The target is the ribosomal protein S18 acetylase RimI-like enzyme from bacteria.

Target sequence: MHDHVTTGFALRPARLDDIDGIFHVRTSVRENALSLDALAALGITPASIAQMVQDAPCAWVACDGPTVVGFSMVDLDEGALFAAFVLPSHEGRGIGKALVAPAEHALFARHPVAWLETARGSRAEGFYRRLGWGQASDIGGGDIRLEKQRP

Starting binder sequence: MDIIEAIDKIFDLAYGQIELSKEEAEEAVKVLIDYYEKYKDTEKADRYNNLAYDALLDLYQKFGSEESEIVEEYIKENGLEEEVEELQ

In silico complex, binder last:
């Protein structure tokens, strides 16, 4: 199925010009927010993300005009949905679903099973459940792993 | 069965990741209904309250009464058919 543009935003693969916008979204969310220093401690920096985007088609952005308002990323080797985030000001418009669709397509081109980690009981859990992610297993710290089978 | 187990089972059932006997499905559905109804209009409503509600609607949307007659009765008695249609 083709990705489609929902009213008020455009969806496309991430480019190097998007890295600053991606980090703005990542540090601006209300749930599971991390500072730039916390991200760097995990090895997530503008340089490392730029390298990932250059090396593989692993990231997508949603844009409201020139502004990145959401993004998704996959780890193609591990088979994981690595990130999906939308600015609080743009929630509730179907942007998250639109961002996850190409990510799933990329994962399932290489893997019969994809996975992600999220907080049990969070809004994110409900969001992923409705996209067909399930078979939860506890991974500690109040987090779960969800899986999805290739359709 | 606790609320977390019921949520996991009913979502997995609704989205085709597991199979349950009708008895197992209705046990889980009863747990979801009881949990949701106990807290839905109170200050104690929590994140599991929302997941229980969503799981009930999703099971009915996907299977009608096929996996649980109790979920169909709940949806109809509470006039939730239109909300289920909006999930599509």
């Amino acid at each position: 199925m083709h990705d489609h543009v929902t009213t008020g935003f455009a969806l496309r693969p991430a480019r190097l010009d998007d890295i600053d916008g991606i980090f703005h979204v990542r540090t601006s969310v209300r749930e599971n927010a991390l500072s730039l220093d916390a991200l760097a401690a995990l090895g997530i920096t503008p340089a490392s993300i730029a390298q990932m985007v250059q090396d593989a088609p692993c990231a997508w952005v949603a844009c409201d005009g020139p502004t990145v308002v959401g993004f998704s990323m996959v780890d193609l080797d591990e088979g994981a949905l690595f990130a999906a985030f939308v600015l609080p000001s743009h929630e509730g418009r179907g942007i998250g679903k639109a961002l996850v669709a190409p990510a799933e397509h990329a994962l399932f081109a290489r893997h019969p099973v994809a996975w992600l980690e999220t907080a049990r009981g969070s809004r994110a859990e409900g969001f992923y459940r409705r996209l067909g992610w399930g078979q939860a297993s506890d991974i500690g710290g109040g987090d779960i792993r969800l899986e999805k089978q290739r359709p | 069965m606790d609320i977390i187990e019921a949520i996991d089972k009913i979502f997995d059932l609704a989205y085709g990741q597991i199979e349950l006997s009708k008895e197992e499905a209705e046990e889980a559905v009863k747990v979801l209904i009881d949990y949701y109804e106990k807290y839905k209009d109170t200050e104690k409503a929590d994140r599991y309250n929302n997941l229980a509600y969503d799981a009930l609607l999703d099971l009915y949307q996907k299977f009608g009464s096929e996996e649980s007659e109790i979920v169909e009765e709940y949806i109809k008695e509470n006039g939730l058919e239109e909300e289920v249609e909006e999930l599509q």

All structures and binding effects described here are computed predictions; none has been measured.

Problem: What does Leu51His do to the starting binder, our first baseline?

Solution: Predicted binding is greatly reduced. Leu51, in the binder's third helix, rests against the target's Gly121, while the mutant finds no reliable placement. Glycine leaves the backbone exposed, and a polar ring may fit there less well than leucine. The baseline stays.

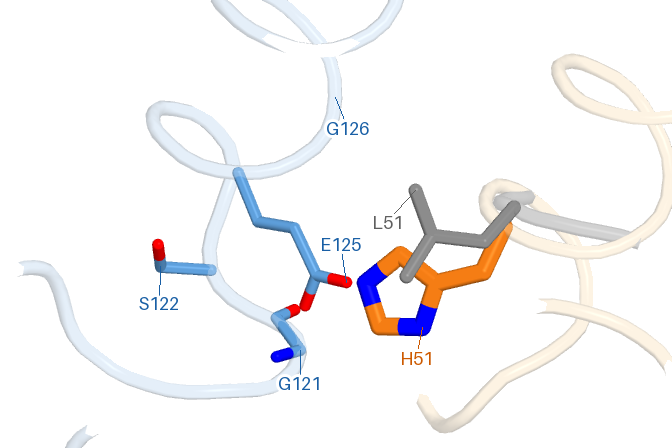
Leu51His is overlaid on the baseline pose near the target's Gly121 and Glu125, with the old side chain gray, the new one orange and target residues blue. These views use one predicted model apiece and draw its polar contacts as dashes; the text goes by what most predictions agree on, which may be fewer bonds.

Problem: How does the binder fare with Asp8Trp and Asp12Gly together?

Solution: Predicted affinity decreases sharply, and the binding pose becomes uncertain. In the baseline's first helix, Asp8 forms salt bridges with the target's Arg120 and Arg129. Binder Asp12 also pairs with Arg129 and hydrogen-bonds to the target's Gln135 backbone. Losing these charges probably hurts, though the swaps cannot be separated here. Neither is kept.

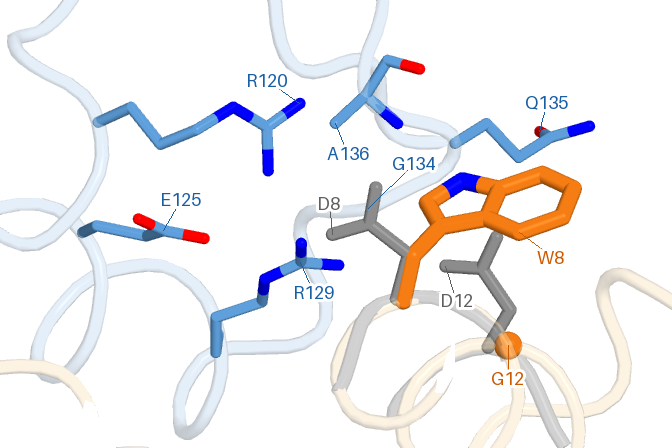
Asp8Trp and Asp12Gly are overlaid on the baseline pose beside the target's Arg120, Arg129 and Gln135.

Problem: What follows from combining Tyr15Phe with Arg47Glu?

Solution: Predicted binding is improved. In the first helix, Phe15 keeps tyrosine's contacts with the target's Arg130 and Gly132 but loses Arg129. In the third, Glu47 extends arginine's contact with target Gly121 to Ser122 and Arg123, while binder Asp58 lets go of Arg130. An acid plausibly suits this arginine-rich surface, but the credit belongs to the pair. Both enter the baseline.

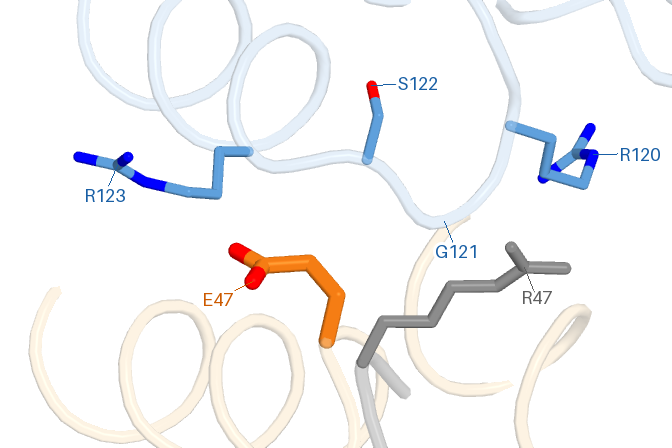
Arg47Glu is shown with the target's Gly121, Ser122 and Arg123.

Problem: What if the binder now takes Glu47Tyr?

Solution: The mutant's predicted affinity decreases steeply. Glutamate lies along the target's Gly121, Ser122 and Arg123, whereas tyrosine yields no dependable pose. A bulky neutral ring seems a poor substitute for a flexible acid. Glu47 remains.

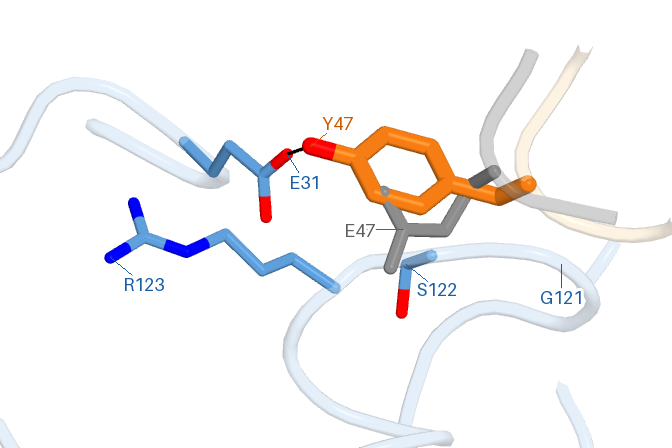
Glu47Tyr appears with the target's Gly121, Ser122 and Arg123.

Problem: And what about Glu47Asp at the same position?

Solution: Predicted binding is much reduced. Aspartate touches the target's Gly121 but no longer Ser122 or Arg123. Elsewhere, binder Asp58 regains its salt bridge to target Arg130, and binder Asp54 stops packing against that arginine. Since the charge is the same, reach appears to matter too. We keep glutamate.

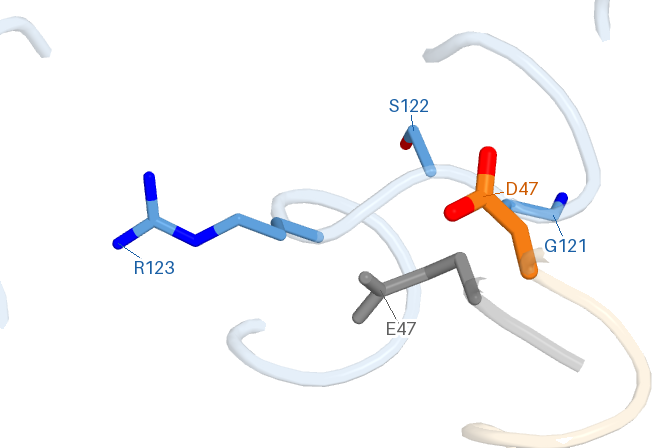
Glu47Asp is drawn beside the target's Gly121, Ser122 and Arg123.

Problem: What does Leu87Ile, in the binder's tail, do?

Solution: Predicted affinity increases. Leucine has no consistent contact with the target, and isoleucine only grazes its Arg130. Binder Tyr48 also begins to pack against target Arg120. These small changes do not clearly explain the gain, but Ile87 joins the baseline.

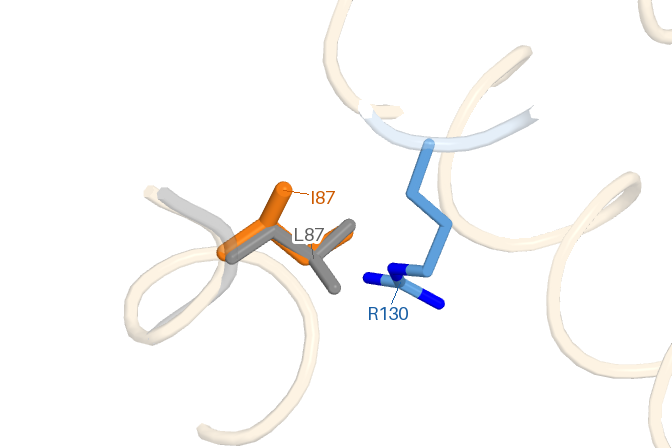
Leu87Ile is shown with the target's Arg130.

Problem: How does Phe11Gln in the binder's first helix turn out?

Solution: It brings a large decrease in predicted affinity. Phe11 packs against the target's Arg129, and with glutamine the complex cannot be placed with confidence. An aromatic face can lie against arginine's flat, charged end, an interaction glutamine probably cannot replace. Phe11 stays.

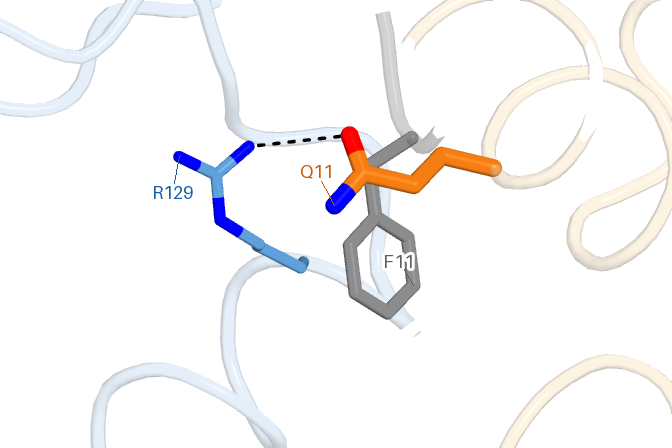
Phe11Gln appears next to the target's Arg129.

Problem: What happens when the binder receives Phe15Tyr and Glu47Tyr?

Solution: Predicted binding is strongly reduced. The baseline sets Phe15 against the target's Arg130 and Gly132, and Glu47 along its Gly121 to Arg123; the mutant has no trustworthy pose. Glu47Tyr was already damaging alone, so we learn little about position 15. Both swaps are dropped.

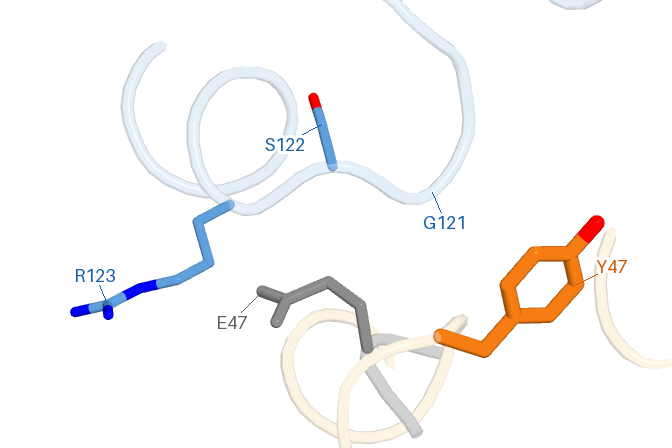
Glu47Tyr is drawn with the target's Gly121, Ser122 and Arg123.

Problem: What is the effect of Tyr48Ala in the binder's third helix?

Solution: Predicted affinity decreases greatly. Tyrosine covers the target's Arg120 and Gly121, and alanine leaves the binding arrangement unresolved. A methyl group is presumably too small to supply that packing surface. Tyr48 is retained.

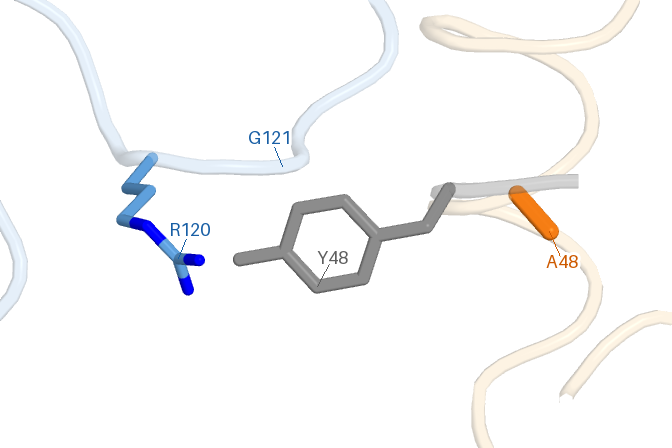
Tyr48Ala is shown beside the target's Arg120 and Gly121.

Problem: How does the binder respond to Asp54Glu, also in the third helix?

Solution: Here predicted binding is heavily reduced. Asp54 packs against the target's Arg130 and forms a salt bridge with it, while glutamate merely brushes target Gly126 and Arg130. The extra methylene seems to carry the acid out of position. Asp54 stays.

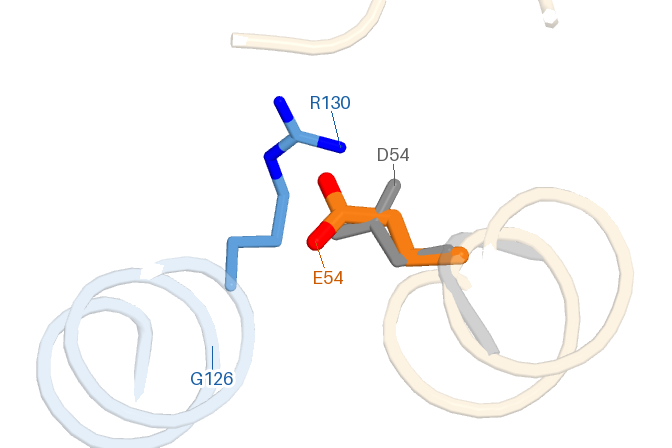
Asp54Glu appears with the target's Gly126 and Arg130.

Problem: What comes of Gln17His, in the loop after the binder's first helix?

Solution: The mutant's predicted binding is improved. In the current baseline, glutamine only packs against the target's Gln135. Histidine keeps that contact and adds hydrogen bonds to Gln135 and the target's Gly132 backbone. Its rigid ring may hold polar atoms where this target loop can use them. His17 is carried forward.

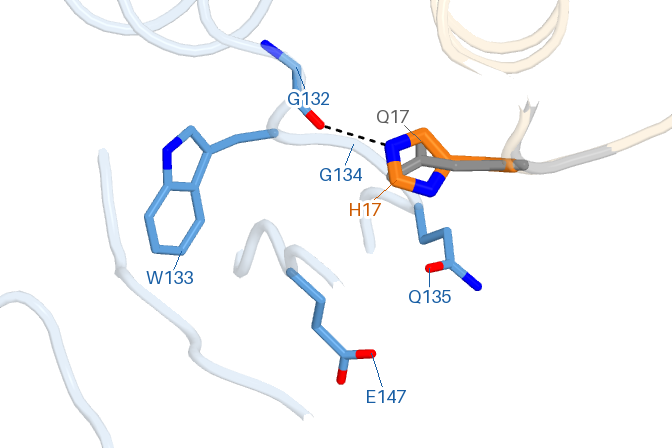
Gln17His is shown with the target's Gly132, Trp133, Gly134 and Gln135.

Problem: What does Ile4Leu do near the start of the binder's first helix?

Solution: Predicted affinity decreases. Both side chains pack against the target's Arg120, but the mutant loses a hydrogen bond from the backbone of binder Gln88 to target Lys97. The local contacts offer no explanation, though different branching might shift the fit. Ile4 remains.

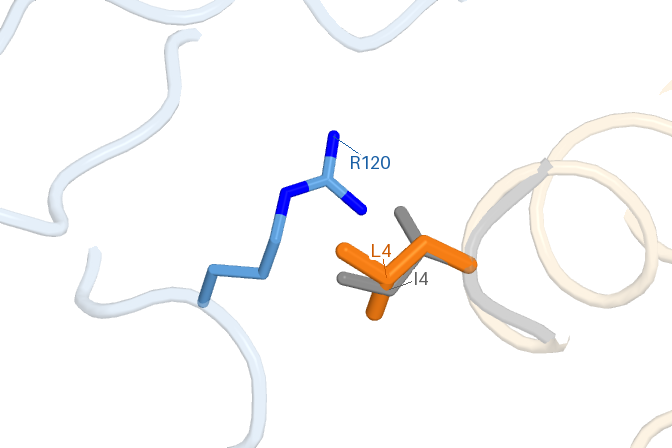
Ile4Leu is drawn against the target's Arg120.

Problem: How do Asp8Phe and Phe11Gln behave together in the binder?

Solution: Predicted binding is severely reduced, with no convincing pose. The swaps remove the acid that pairs with the target's Arg120 and Arg129, and the ring that rests on Arg129. Phe11Gln alone already caused a large loss, so the share of Asp8Phe is unknown. The baseline stands.

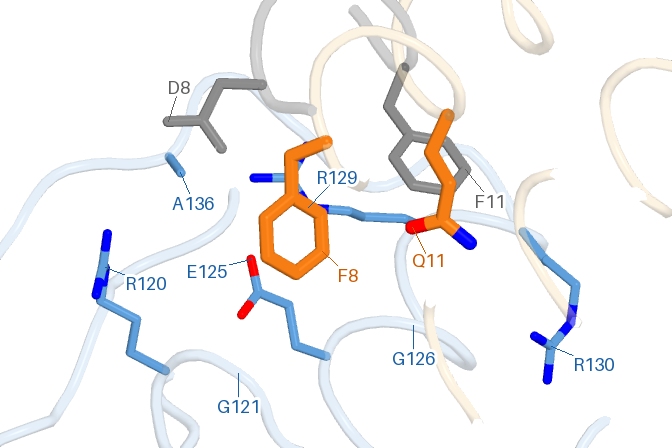
Asp8Phe and Phe11Gln appear near the target's Arg120, Glu125 and Arg129.

Problem: What results from Ala25Val with Asp58Ser in the binder?

Solution: Predicted affinity increases. Position 25, in the second helix, has no lasting target contact either way. In the third helix, Asp58 is again paired with the target's Arg130 in this baseline, and serine gives up that salt bridge. Binder His17 gains a hydrogen bond to target Gln149, while binder Gln88 loses its backbone bond to target Lys97. The cause of the gain is unclear, and neither swap is isolated. Both are kept.

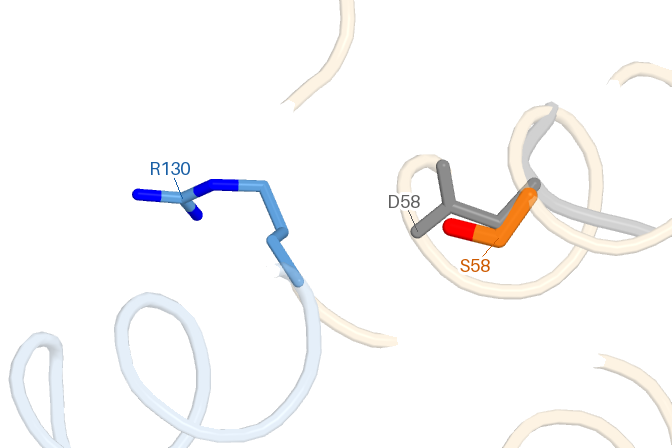
Asp58Ser is shown beside the target's Arg130.

Problem: What happens with Glu47Arg, which restores the binder's original residue?

Solution: A large decrease in predicted affinity follows. Arginine touches the target's Gly121 but loses Ser122 and Arg123, and binder His17 loses its bond to target Gln149. With tyrosine, aspartate and arginine all faring poorly, this site appears to need both glutamate's charge and its length. Glu47 stays.

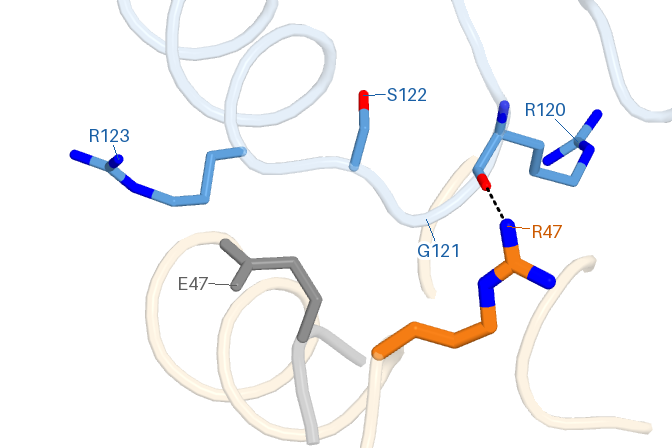
Glu47Arg is drawn with the target's Arg120, Gly121, Ser122 and Arg123.

Problem: What does the binder swap Asp8Trp do by itself?

Solution: Predicted binding is greatly reduced, and no reliable pose emerges. Asp8 sits near a like charge, the target's Glu125, but its salt bridges to target Arg120 and Arg129 seem to outweigh that cost. Tryptophan's bulk may also interfere. We keep Asp8.

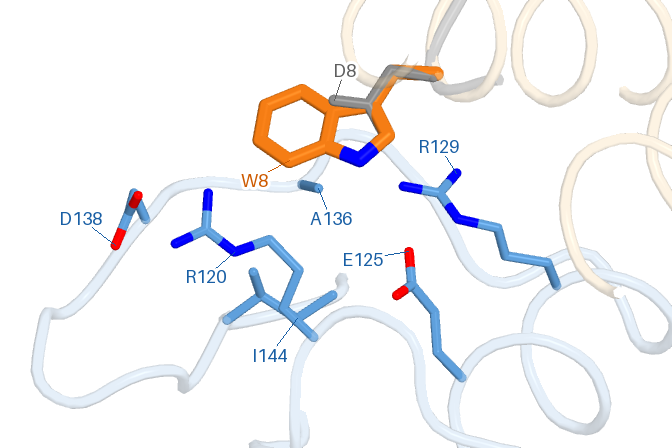
Asp8Trp appears among the target's Arg120, Glu125 and Arg129.

Problem: How does the binder fare with Phe11Tyr and His17Thr?

Solution: Its predicted affinity decreases sharply. Tyr11 still packs against the target's Arg129. Thr17 keeps touching target Gln135 but loses histidine's hydrogen bonds to Gly132 and Gln149, and binder Ile87 leaves target Arg130. Threonine may be too short, though tyrosine's hydroxyl could also contribute. Neither swap is adopted.

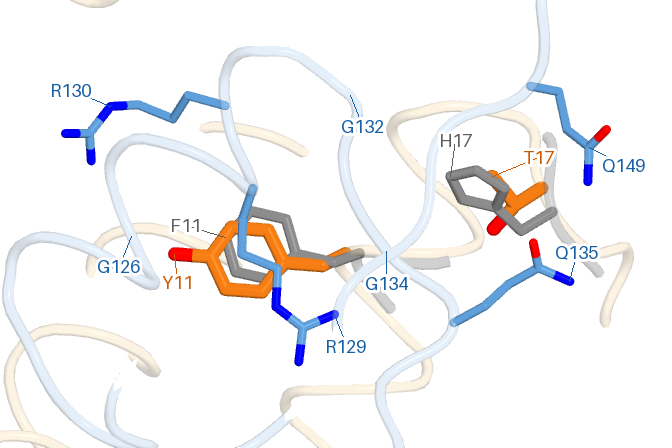
Phe11Tyr and His17Thr are shown with the target's Arg129, Gly132, Gln135 and Gln149.

Problem: What is the effect of Phe11Val on the binder?

Solution: Predicted binding is much reduced. Valine, like phenylalanine, packs against the target's Arg129, so the contact partner alone does not explain the loss. Together with the glutamine mutant, this suggests that a broad aromatic face matters here. Phe11 remains.

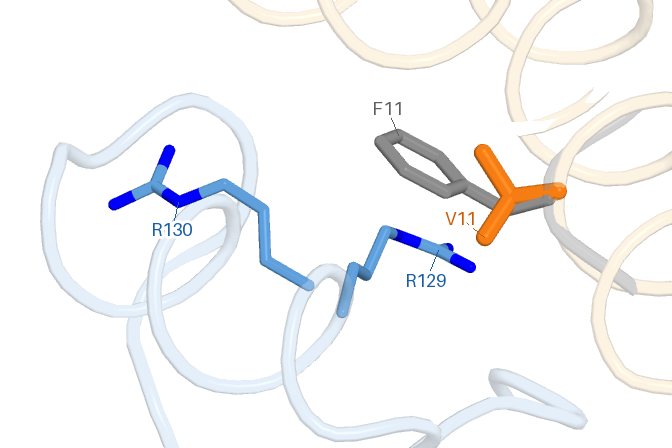
Phe11Val is drawn beside the target's Arg129 and Arg130.

The best design carries Tyr15Phe, Gln17His, Ala25Val, Arg47Glu, Asp58Ser and Leu87Ile. Its predicted binding is greatly improved over the start, and its interface is modelled with confidence.

Final binder sequence: MDIIEAIDKIFDLAFGHIELSKEEVEEAVKVLIDYYEKYKDTEKADEYNNLAYDALLSLYQKFGSEESEIVEEYIKENGLEEEVEEIQ

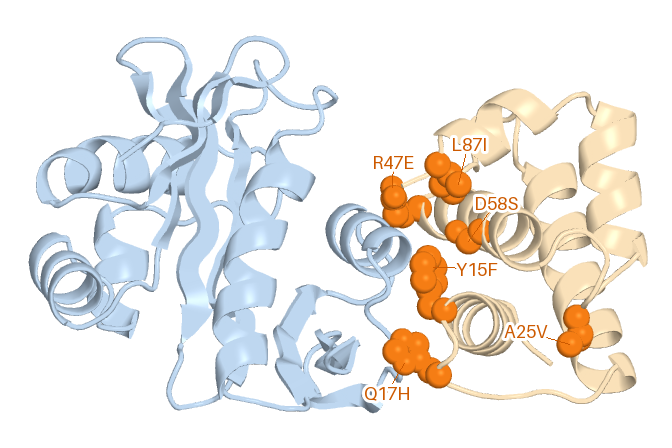
The final complex shows the target in pale blue, the binder in pale orange and the side chains that differ from the start as orange spheres.

Against this arginine-rich target surface, the predictions favor precisely placed acids with packing groups beside them. Binder Asp8 pairs with target Arg120 and Arg129, binder Asp12 with Arg129, and binder Asp54 with Arg130. Length appears to count: position 54 prefers aspartate, while position 47 prefers glutamate to reach the target's Ser122 and Arg123.

For packing, the predictions favor the binder's Phe11 on target Arg129, Tyr48 and Leu51 around target Gly121, and isoleucine at positions 4 and 87. Binder Phe15 covers target Arg130 and Gly132, though its benefit is never isolated. Position 17 does best with histidine, which hydrogen-bonds to the target's Gly132 backbone and Gln149.

The predictions argue against bulky neutral rings at binder positions 8 and 47, arginine at 47, histidine at 51, and shrinking the aromatic side chains at 11 and 48. Even swaps that preserve charge can cost much predicted affinity when they change a side chain's reach.